Student: The target is a bacterial four-helix bundle protein: MRQGTGDRFQVDSFWSWQGLGEWIQLGMAGFEELDVWKRSVELSAEVYRSLANCRDFGFKDQITRSGLSIPSNIAEGYERQTIPDRIKFLDYARGSSGEFRTQALVGVKAGLLPAELADSWINESKQLSAMIQGLIRSLRSR

The starting design is a 66-residue minibinder: DFLDWISGLDDQHFAVGSFVFWEYKKQNGEKLTEEELERIIKRLEKNPKFKGAAEFFKEKLKEVKQ

Computed backbone of the complex, before any changes:
Amino acid sequence: MRQGTGDRFQVDSFWSWQGLGEWIQLGMAGFEELDVWKRSVELSAEVYRSLANCRDFGFKDQITRSGLSIPSNIAEGYERQTIPDRIKFLDYARGSSGEFRTQALVGVKAGLLPAELADSWINESKQLSAMIQGLIRSLRSR
Amino acid sequence: DFLDWISGLDDQHFAVGSFVFWEYKKQNGEKLTEEELERIIKRLEKNPKFKGAAEFFKEKLKEVKQ
Repeated sequence: MRQGTGDRFQVDSFWSWQGLGEWIQLGMAGFEELDVWKRSVELSAEVYRSLANCRDFGFKDQITRSGLSIPSNIAEGYERQTIPDRIKFLDYARGSSGEFRTQALVGVKAGLLPAELADSWINESKQLSAMIQGLIRSLRSR
Repeated sequence: DFLDWISGLDDQHFAVGSFVFWEYKKQNGEKLTEEELERIIKRLEKNPKFKGAAEFFKEKLKEVKQ
């Protein structure tokens, strides 16, 4: 997937436009416009794709679960009616990001994950954590 | 199988996971199969919170069956 002006992946428009509109109808209003949510979904899909042939099912299960929990907890937080509840689930998402990073590092040490790929994922998850912390800080200043 | 795996999770993780699975297929130039779509829809329909997601995948099912 490329980023930037003039190029993007479009199969049927659901990811960028209509799919997001229908996603809002799930009762998860607002979160799908967040860059942090979009990027966490893309990371989760990339993790699954990269490990499709991984035969260490315990490692695969743990790291795909933590990766999926990032966007899932962001979405849950933005369905909540109160700021404290929203912050609680954003904290869960941040915790999942840290868990994911740890599992990527363990994967390298165990010879289950190439170091270059893990570095990419770790860098992305650190950026996601920083973005989540910024959201929490913004919510607390209200 | 990813779909088998997310089927063991709570409804929130399953709903988001279904969209991740659809994104994964799209990134590979593939589409969800009729069987995959039927499994996703069946699970999502059990919880009214996810009726909208179920309808999204029902539209995808119609497209595959054409």

How does it sit on the target?

Tutor: It has no reliably predicted placement. All structures and outcomes here come from computer predictions judged at the interface, not from measurements.

Student: Suppose the binder acquires Leu9 to Lys and Phe50 to Gln, at loop positions with no assignable contacts. Which way would binding move?

Tutor: Probably nowhere; the prediction stays about flat. The binder still has no definite placement, so contacts explain nothing, and the starting design stays.

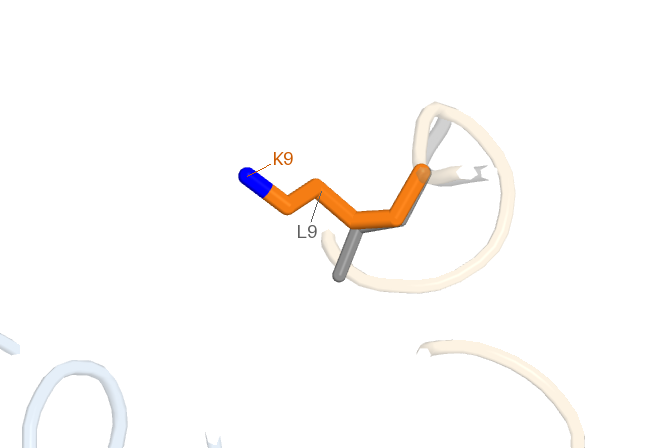
Binder Leu9 to Lys, with the old binder laid onto the new pose, the old side chain gray and the new orange; target residues, otherwise blue, are too distant to appear. Dashes in these pictures mark polar contacts in a single prediction; the discussion ignores those that don't recur across predictions.

Student: Any binding benefit from His13 to Met in helix 2 with Glu59 to Lys in helix 4, again without known contacts?

Tutor: Yes, a predicted benefit. The binder now settles into place, with Met13 against target Leu68 and Lys59 making no lasting contact. Nonpolar packing by methionine is a plausible cause, though neither mutation is tested alone. Both enter the best design so far.

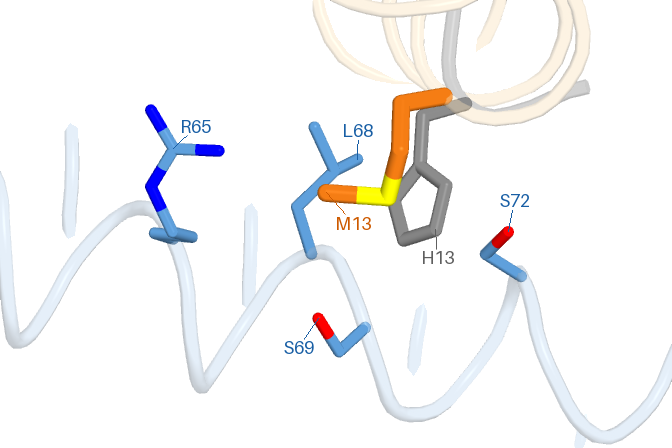
Binder His13 to Met, with target Arg65, Leu68, Ser69 and Ser72.

Student: Binder Asp1 has no regular partner, and Asn28 in helix 2 grazes target Arg49. Your verdict on Asp1 to Ala with Asn28 to Asp: tighter, looser or the same?

Tutor: Looser, as modelled. An acid near arginine might look attractive, but the placement becomes uncertain, and the sparse original contacts don't explain why.

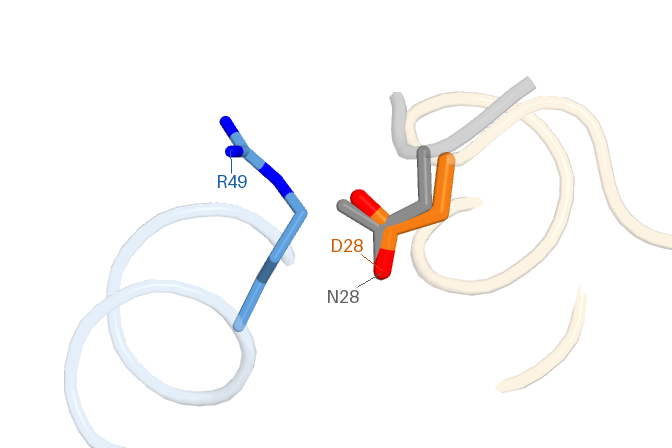
Binder Asn28 to Asp, with target Arg49.

Student: Binder Glu23 in helix 2 lies against target Val41, Ala45 and the like-charged Glu42, while binder Lys59 has no partner. Does Glu23 to Gln with Lys59 to Arg hurt or help?

Tutor: It hurts predicted binding, leaving no dependable pose. Any relief of charge repulsion is apparently outweighed, but either mutation could be responsible.

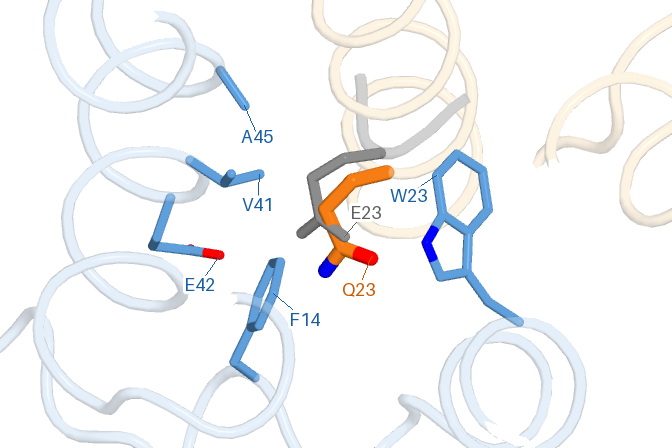
Binder Glu23 to Gln, with target residues including Val41, Glu42 and Ala45.

Student: Binder Gln27 in helix 2 hydrogen-bonds to target Arg49. If the best design so far takes Gln27 to Ile, where does binding go?

Tutor: Downward, the prediction suggests. Isoleucine rests against target Arg49, the binder shifts, and its Gln12 loses a hydrogen bond to the backbone of target Ser72. Nonpolar contact seems a poor substitute for glutamine's hydrogen-bonding amide.

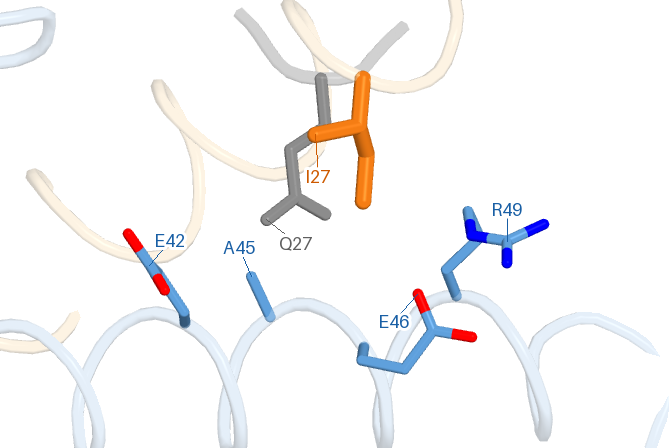
Binder Gln27 to Ile, with target Glu42, Ala45, Glu46 and Arg49.

Student: Binder Phe56 in helix 4 just brushes target Glu22. Is anything gained from Phe56 to Glu?

Tutor: No predicted benefit, and no harm. Glu56 meets target Gly19 and Glu22, bringing two negative charges close, and binder Gln12 loses its bond to target Ser72. Gains and costs may cancel. Phe56 stays.

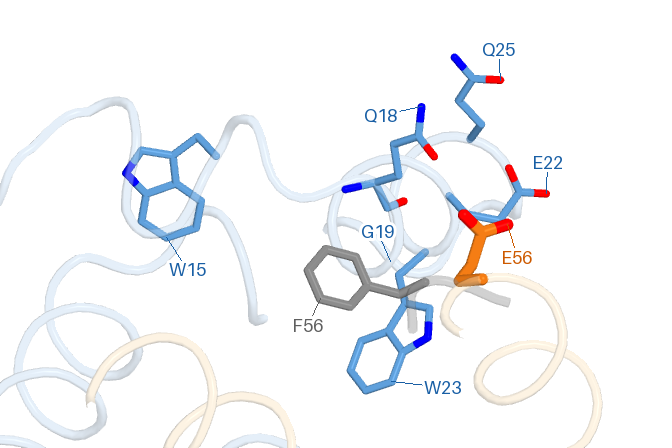
Binder Phe56 to Glu, with target residues including Gly19 and Glu22.

Student: Binder Phe2 in helix 1 leans on target Tyr48 and hydrogen-bonds to it through the backbone. Is Phe2 to Val tighter, looser or the same?

Tutor: Looser in the prediction, with no clear placement. Short, beta-branched valine may reach the tyrosine poorly, and it is generally less comfortable in a helix.

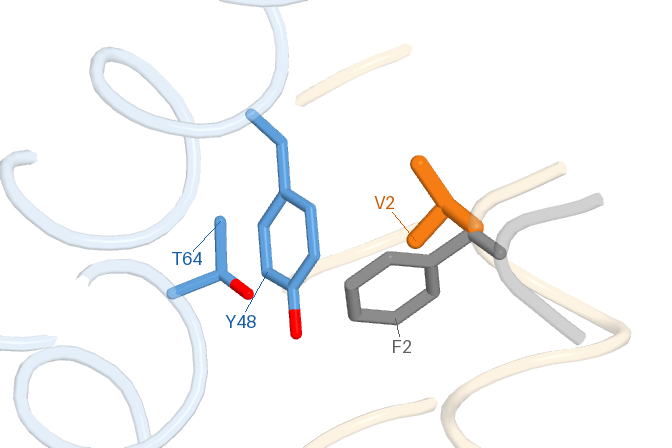
Binder Phe2 to Val, with target Tyr48 and Thr64.

Student: With binder Phe2 still on target Tyr48 and binder Gln27 bonded to target Arg49, does Phe2 to Asp plus Gln27 to His help or hurt?

Tutor: It hurts predicted binding badly, and the pose becomes unreliable. Aspartate offers little nonpolar surface, and histidine may not reproduce glutamine's bonding geometry, but their shares can't be separated.

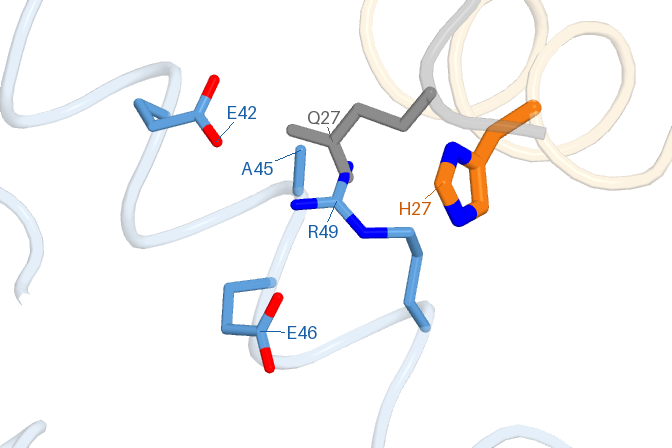
Binder Gln27 to His, with target Glu42, Ala45, Glu46 and Arg49.

Student: The binder's loop residue Lys49 forms a salt bridge with target Glu76, while its Lys60 in helix 4 has no stable contact. Where would Lys49 to Asn with Lys60 to Arg send binding?

Tutor: Downward is the expectation. Binder Arg60 gains a salt bridge to target Glu22, and binder Asn28 meets target Arg49. However, binder Asn49 has no partner, and the bond from binder Gln12 to target Ser72 disappears. Those losses probably outweigh the gains.

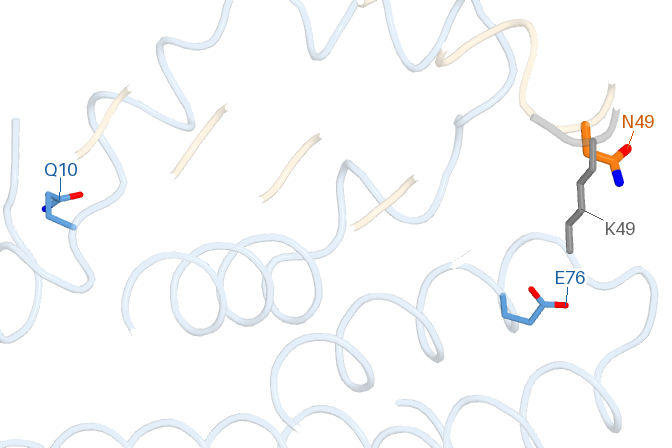
Binder Lys49 to Asn, with target Gln10 and Glu76.

Student: Binder Met13 sits against target Leu68. Any benefit from Met13 to Ser?

Tutor: None. It's a predicted liability, leaving the binder without a settled position. Serine is small and polar, and the original histidine is polar too, which suggests that this spot favors a long nonpolar side chain.

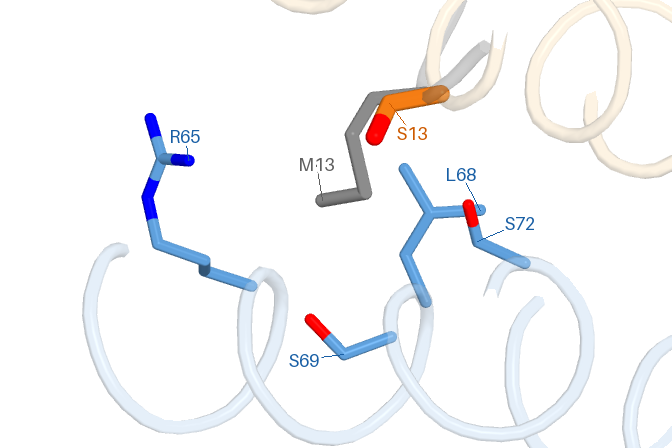
Binder Met13 to Ser, with target Arg65, Leu68, Ser69 and Ser72.

Student: Binder Phe2 contacts target Tyr48, while the binder's loop residue Lys31 has no consistent partner. What's the verdict on Phe2 to Leu with Lys31 to Glu?

Tutor: Tighter, as computed, and both join the best design so far. Leu2 keeps the packing and backbone hydrogen bond with target Tyr48, so an aromatic ring seems unnecessary. Glu31 stays unengaged. The pose shifts, and binder Gln27 gains contact with target Ala45. That fit may explain the gain, though neither mutation can claim it alone.

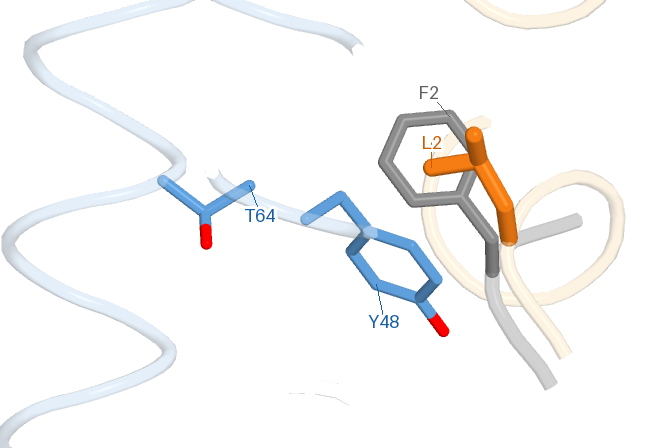
Binder Phe2 to Leu, with target Tyr48 and Thr64.

Student: Binder Tyr24 in helix 2 lies against target Tyr48 and Arg49. Does Tyr24 to Phe hurt or help?

Tutor: It hurts greatly in the prediction. The binder moves, and Phe24 retains target Arg49 but loses Tyr48. Only a hydroxyl is removed, so that group probably helps seat the ring, although no hydrogen bond to the target is evident for it.

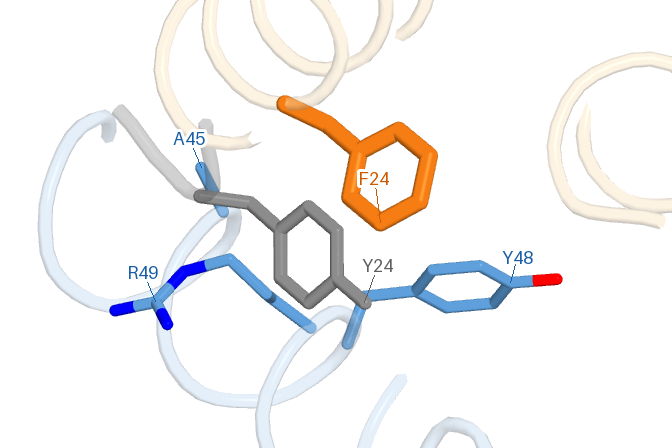
Binder Tyr24 to Phe, with target Ala45, Tyr48 and Arg49.

Student: Binder Leu9 skims target Arg65 and Leu68, and binder Tyr24 again spans target Tyr48 and Arg49. Which way would binding move with Leu9 to Met and Tyr24 to Phe together?

Tutor: Far downward, by prediction, with no trustworthy pose. Losing the hydroxyl could suffice, given the previous trial, and methionine offers no apparent rescue.

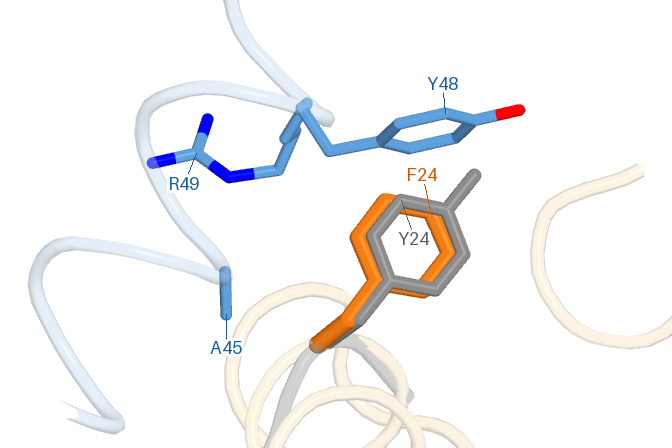
Binder Tyr24 to Phe, laid onto the earlier design's pose, with target Ala45, Tyr48 and Arg49.

Student: Binder Ala53 in helix 4 makes no persistent contact. Does binding benefit from Ala53 to Val?

Tutor: Yes, a benefit is predicted, and the mutation is carried forward. Val53 reaches target Trp17, while the pose adjusts and binder Met13 loses contact with target Ser69. Two added methyl groups against the broad indole ring probably more than repay that loss.

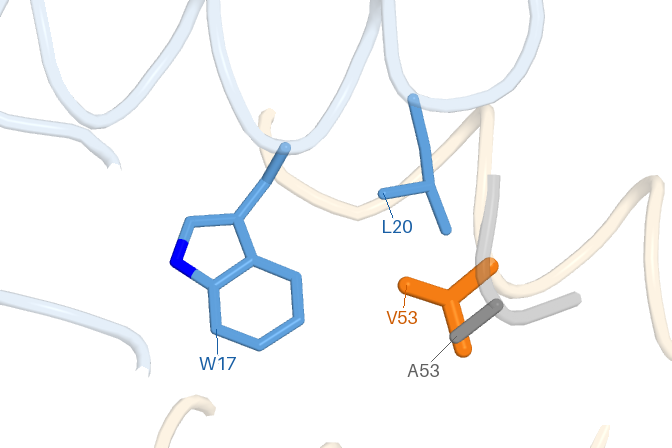
Binder Ala53 to Val, with target Trp17 and Leu20.

Student: Binder Gln12 in helix 2 hydrogen-bonds to target Ser72. Tighter, looser or the same with Gln12 to Lys?

Tutor: Much looser, as modelled. Lys12 instead lies against target Glu76 and forms a salt bridge with it, the binder shifts, and its Asn28 meets target Arg49. The new charge pair apparently cannot replace the serine bond and the earlier seating.

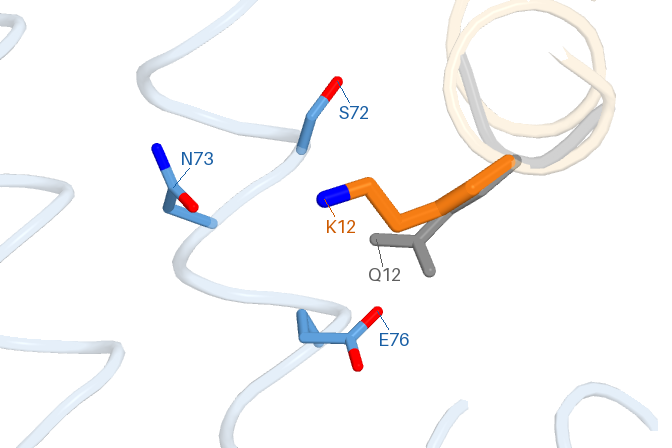
Binder Gln12 to Lys, with the old binder laid onto the new pose, beside target Ser72, Asn73 and Glu76.

Student: Binder Gln27 now touches target Ala45 and Arg49, hydrogen-bonding to that arginine and to the backbone of target Glu42 and Glu46. Binder Phe50 rests on target Trp17. Does Gln27 to Lys with Phe50 to Asp help or hurt?

Tutor: It hurts computed binding severely. Lys27 keeps only target Ala45, and Asp50 disengages. Binder Gln12 and Val20 also lose target Ser72 and Leu68, respectively. Lysine's side chain cannot accept hydrogen bonds, and aspartate is ill suited to covering tryptophan, so either could contribute.

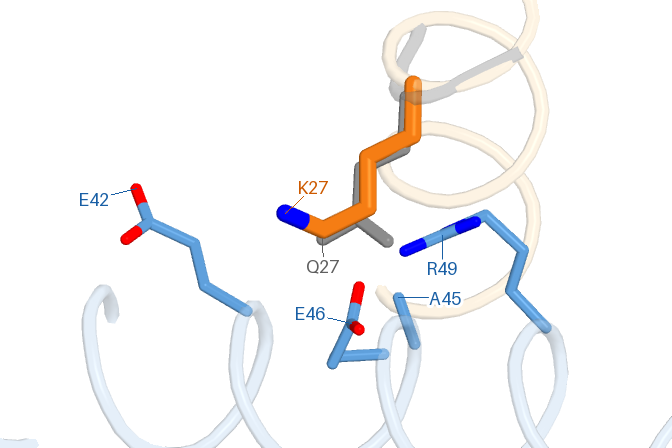
Binder Gln27 to Lys, with target Glu42, Ala45, Glu46 and Arg49.

Student: Binder Lys49 now lies along target Trp17 and shares a backbone-to-backbone hydrogen bond with target Gln18. Where would binding head with Lys49 to Leu?

Tutor: Sharply downward, in the prediction. Leu49 holds no contact, and binder Gln12 loses target Ser72, though binder Asn28 gains target Arg49. Since asparagine also disengages here, lysine's reach or charge may help position the loop.

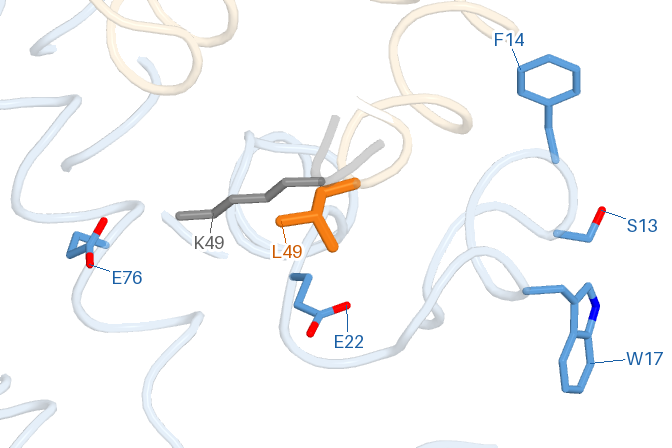
Binder Lys49 to Leu, with target residues including Trp17, Glu22 and Glu76.

Student: Binder Asp1 now bonds through its backbone to target Tyr48, and binder Glu23 still meets target Val41, Glu42 and Ala45. Any benefit from Asp1 to Glu with Glu23 to Asp?

Tutor: None. It's a large predicted liability, and the binder can't be placed reliably. Both charges are preserved, so side-chain length or aspartate's weaker helix preference may matter, but neither mutation is isolated.

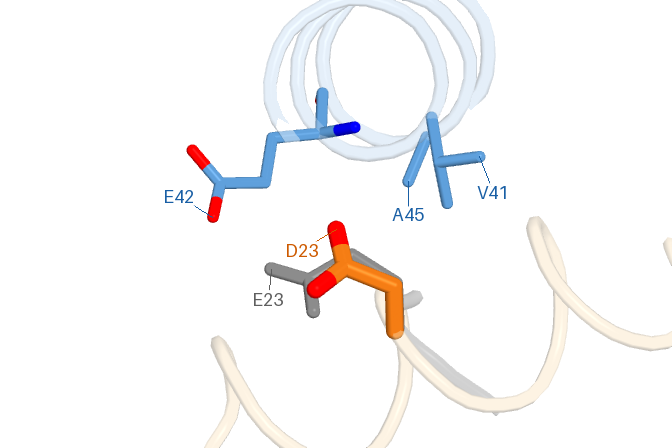
Binder Glu23 to Asp, laid onto the earlier design's pose, with target Val41, Glu42 and Ala45.

Student: Which design is best overall?

Tutor: The one carrying Phe2 to Leu, His13 to Met, Lys31 to Glu, Ala53 to Val and Glu59 to Lys. It has a confidently modelled interface and far better predicted binding than the start: DLLDWISGLDDQMFAVGSFVFWEYKKQNGEELTEEELERIIKRLEKNPKFKGVAEFFKKKLKEVKQ

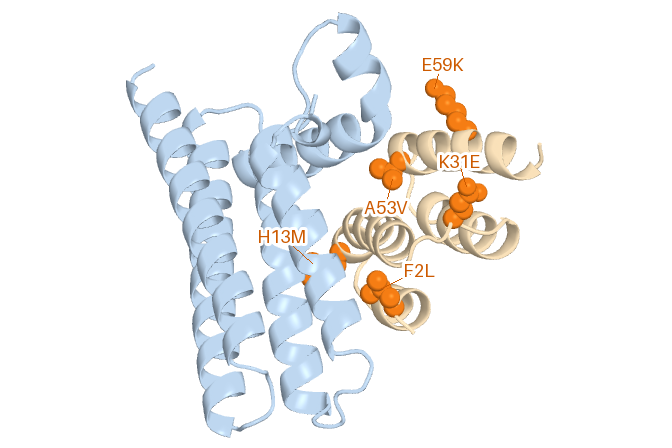
The final complex, with the target pale blue, the binder pale orange and side chains that differ from the start as orange spheres.

Student: So what does this target want from a binder?

Tutor: The predictions favor a nonpolar centre flanked by well-placed hydrogen bonds. Binder helix 2 supplies most of it: Met13, Val16 and Val20 gather around target Leu68, and binder Phe19 covers target Trp37. On either side, glutamine is favored, with binder Gln12 bonding to target Ser72 and binder Gln27 to target Arg49 and the nearby backbone. Binder Tyr24 does better with its hydroxyl, and Glu23 is worth keeping despite the neighbouring acid, though that evidence comes from paired mutations.

Target Tyr48 favors leucine or phenylalanine at binder position 2, and target Trp17 favors cover from binder Lys49, Phe50 and Val53. Binder Trp5 hydrogen-bonds to target Asp61 and lies across target Thr64, Arg65 and Leu68, although it is never varied, and neither are binder Val16, Phe19 and Val20.

The predictions argue against short side chains at binder positions 2 and 13, replacing binder Gln27 or Lys49, and trading an existing hydrogen bond for a new salt bridge.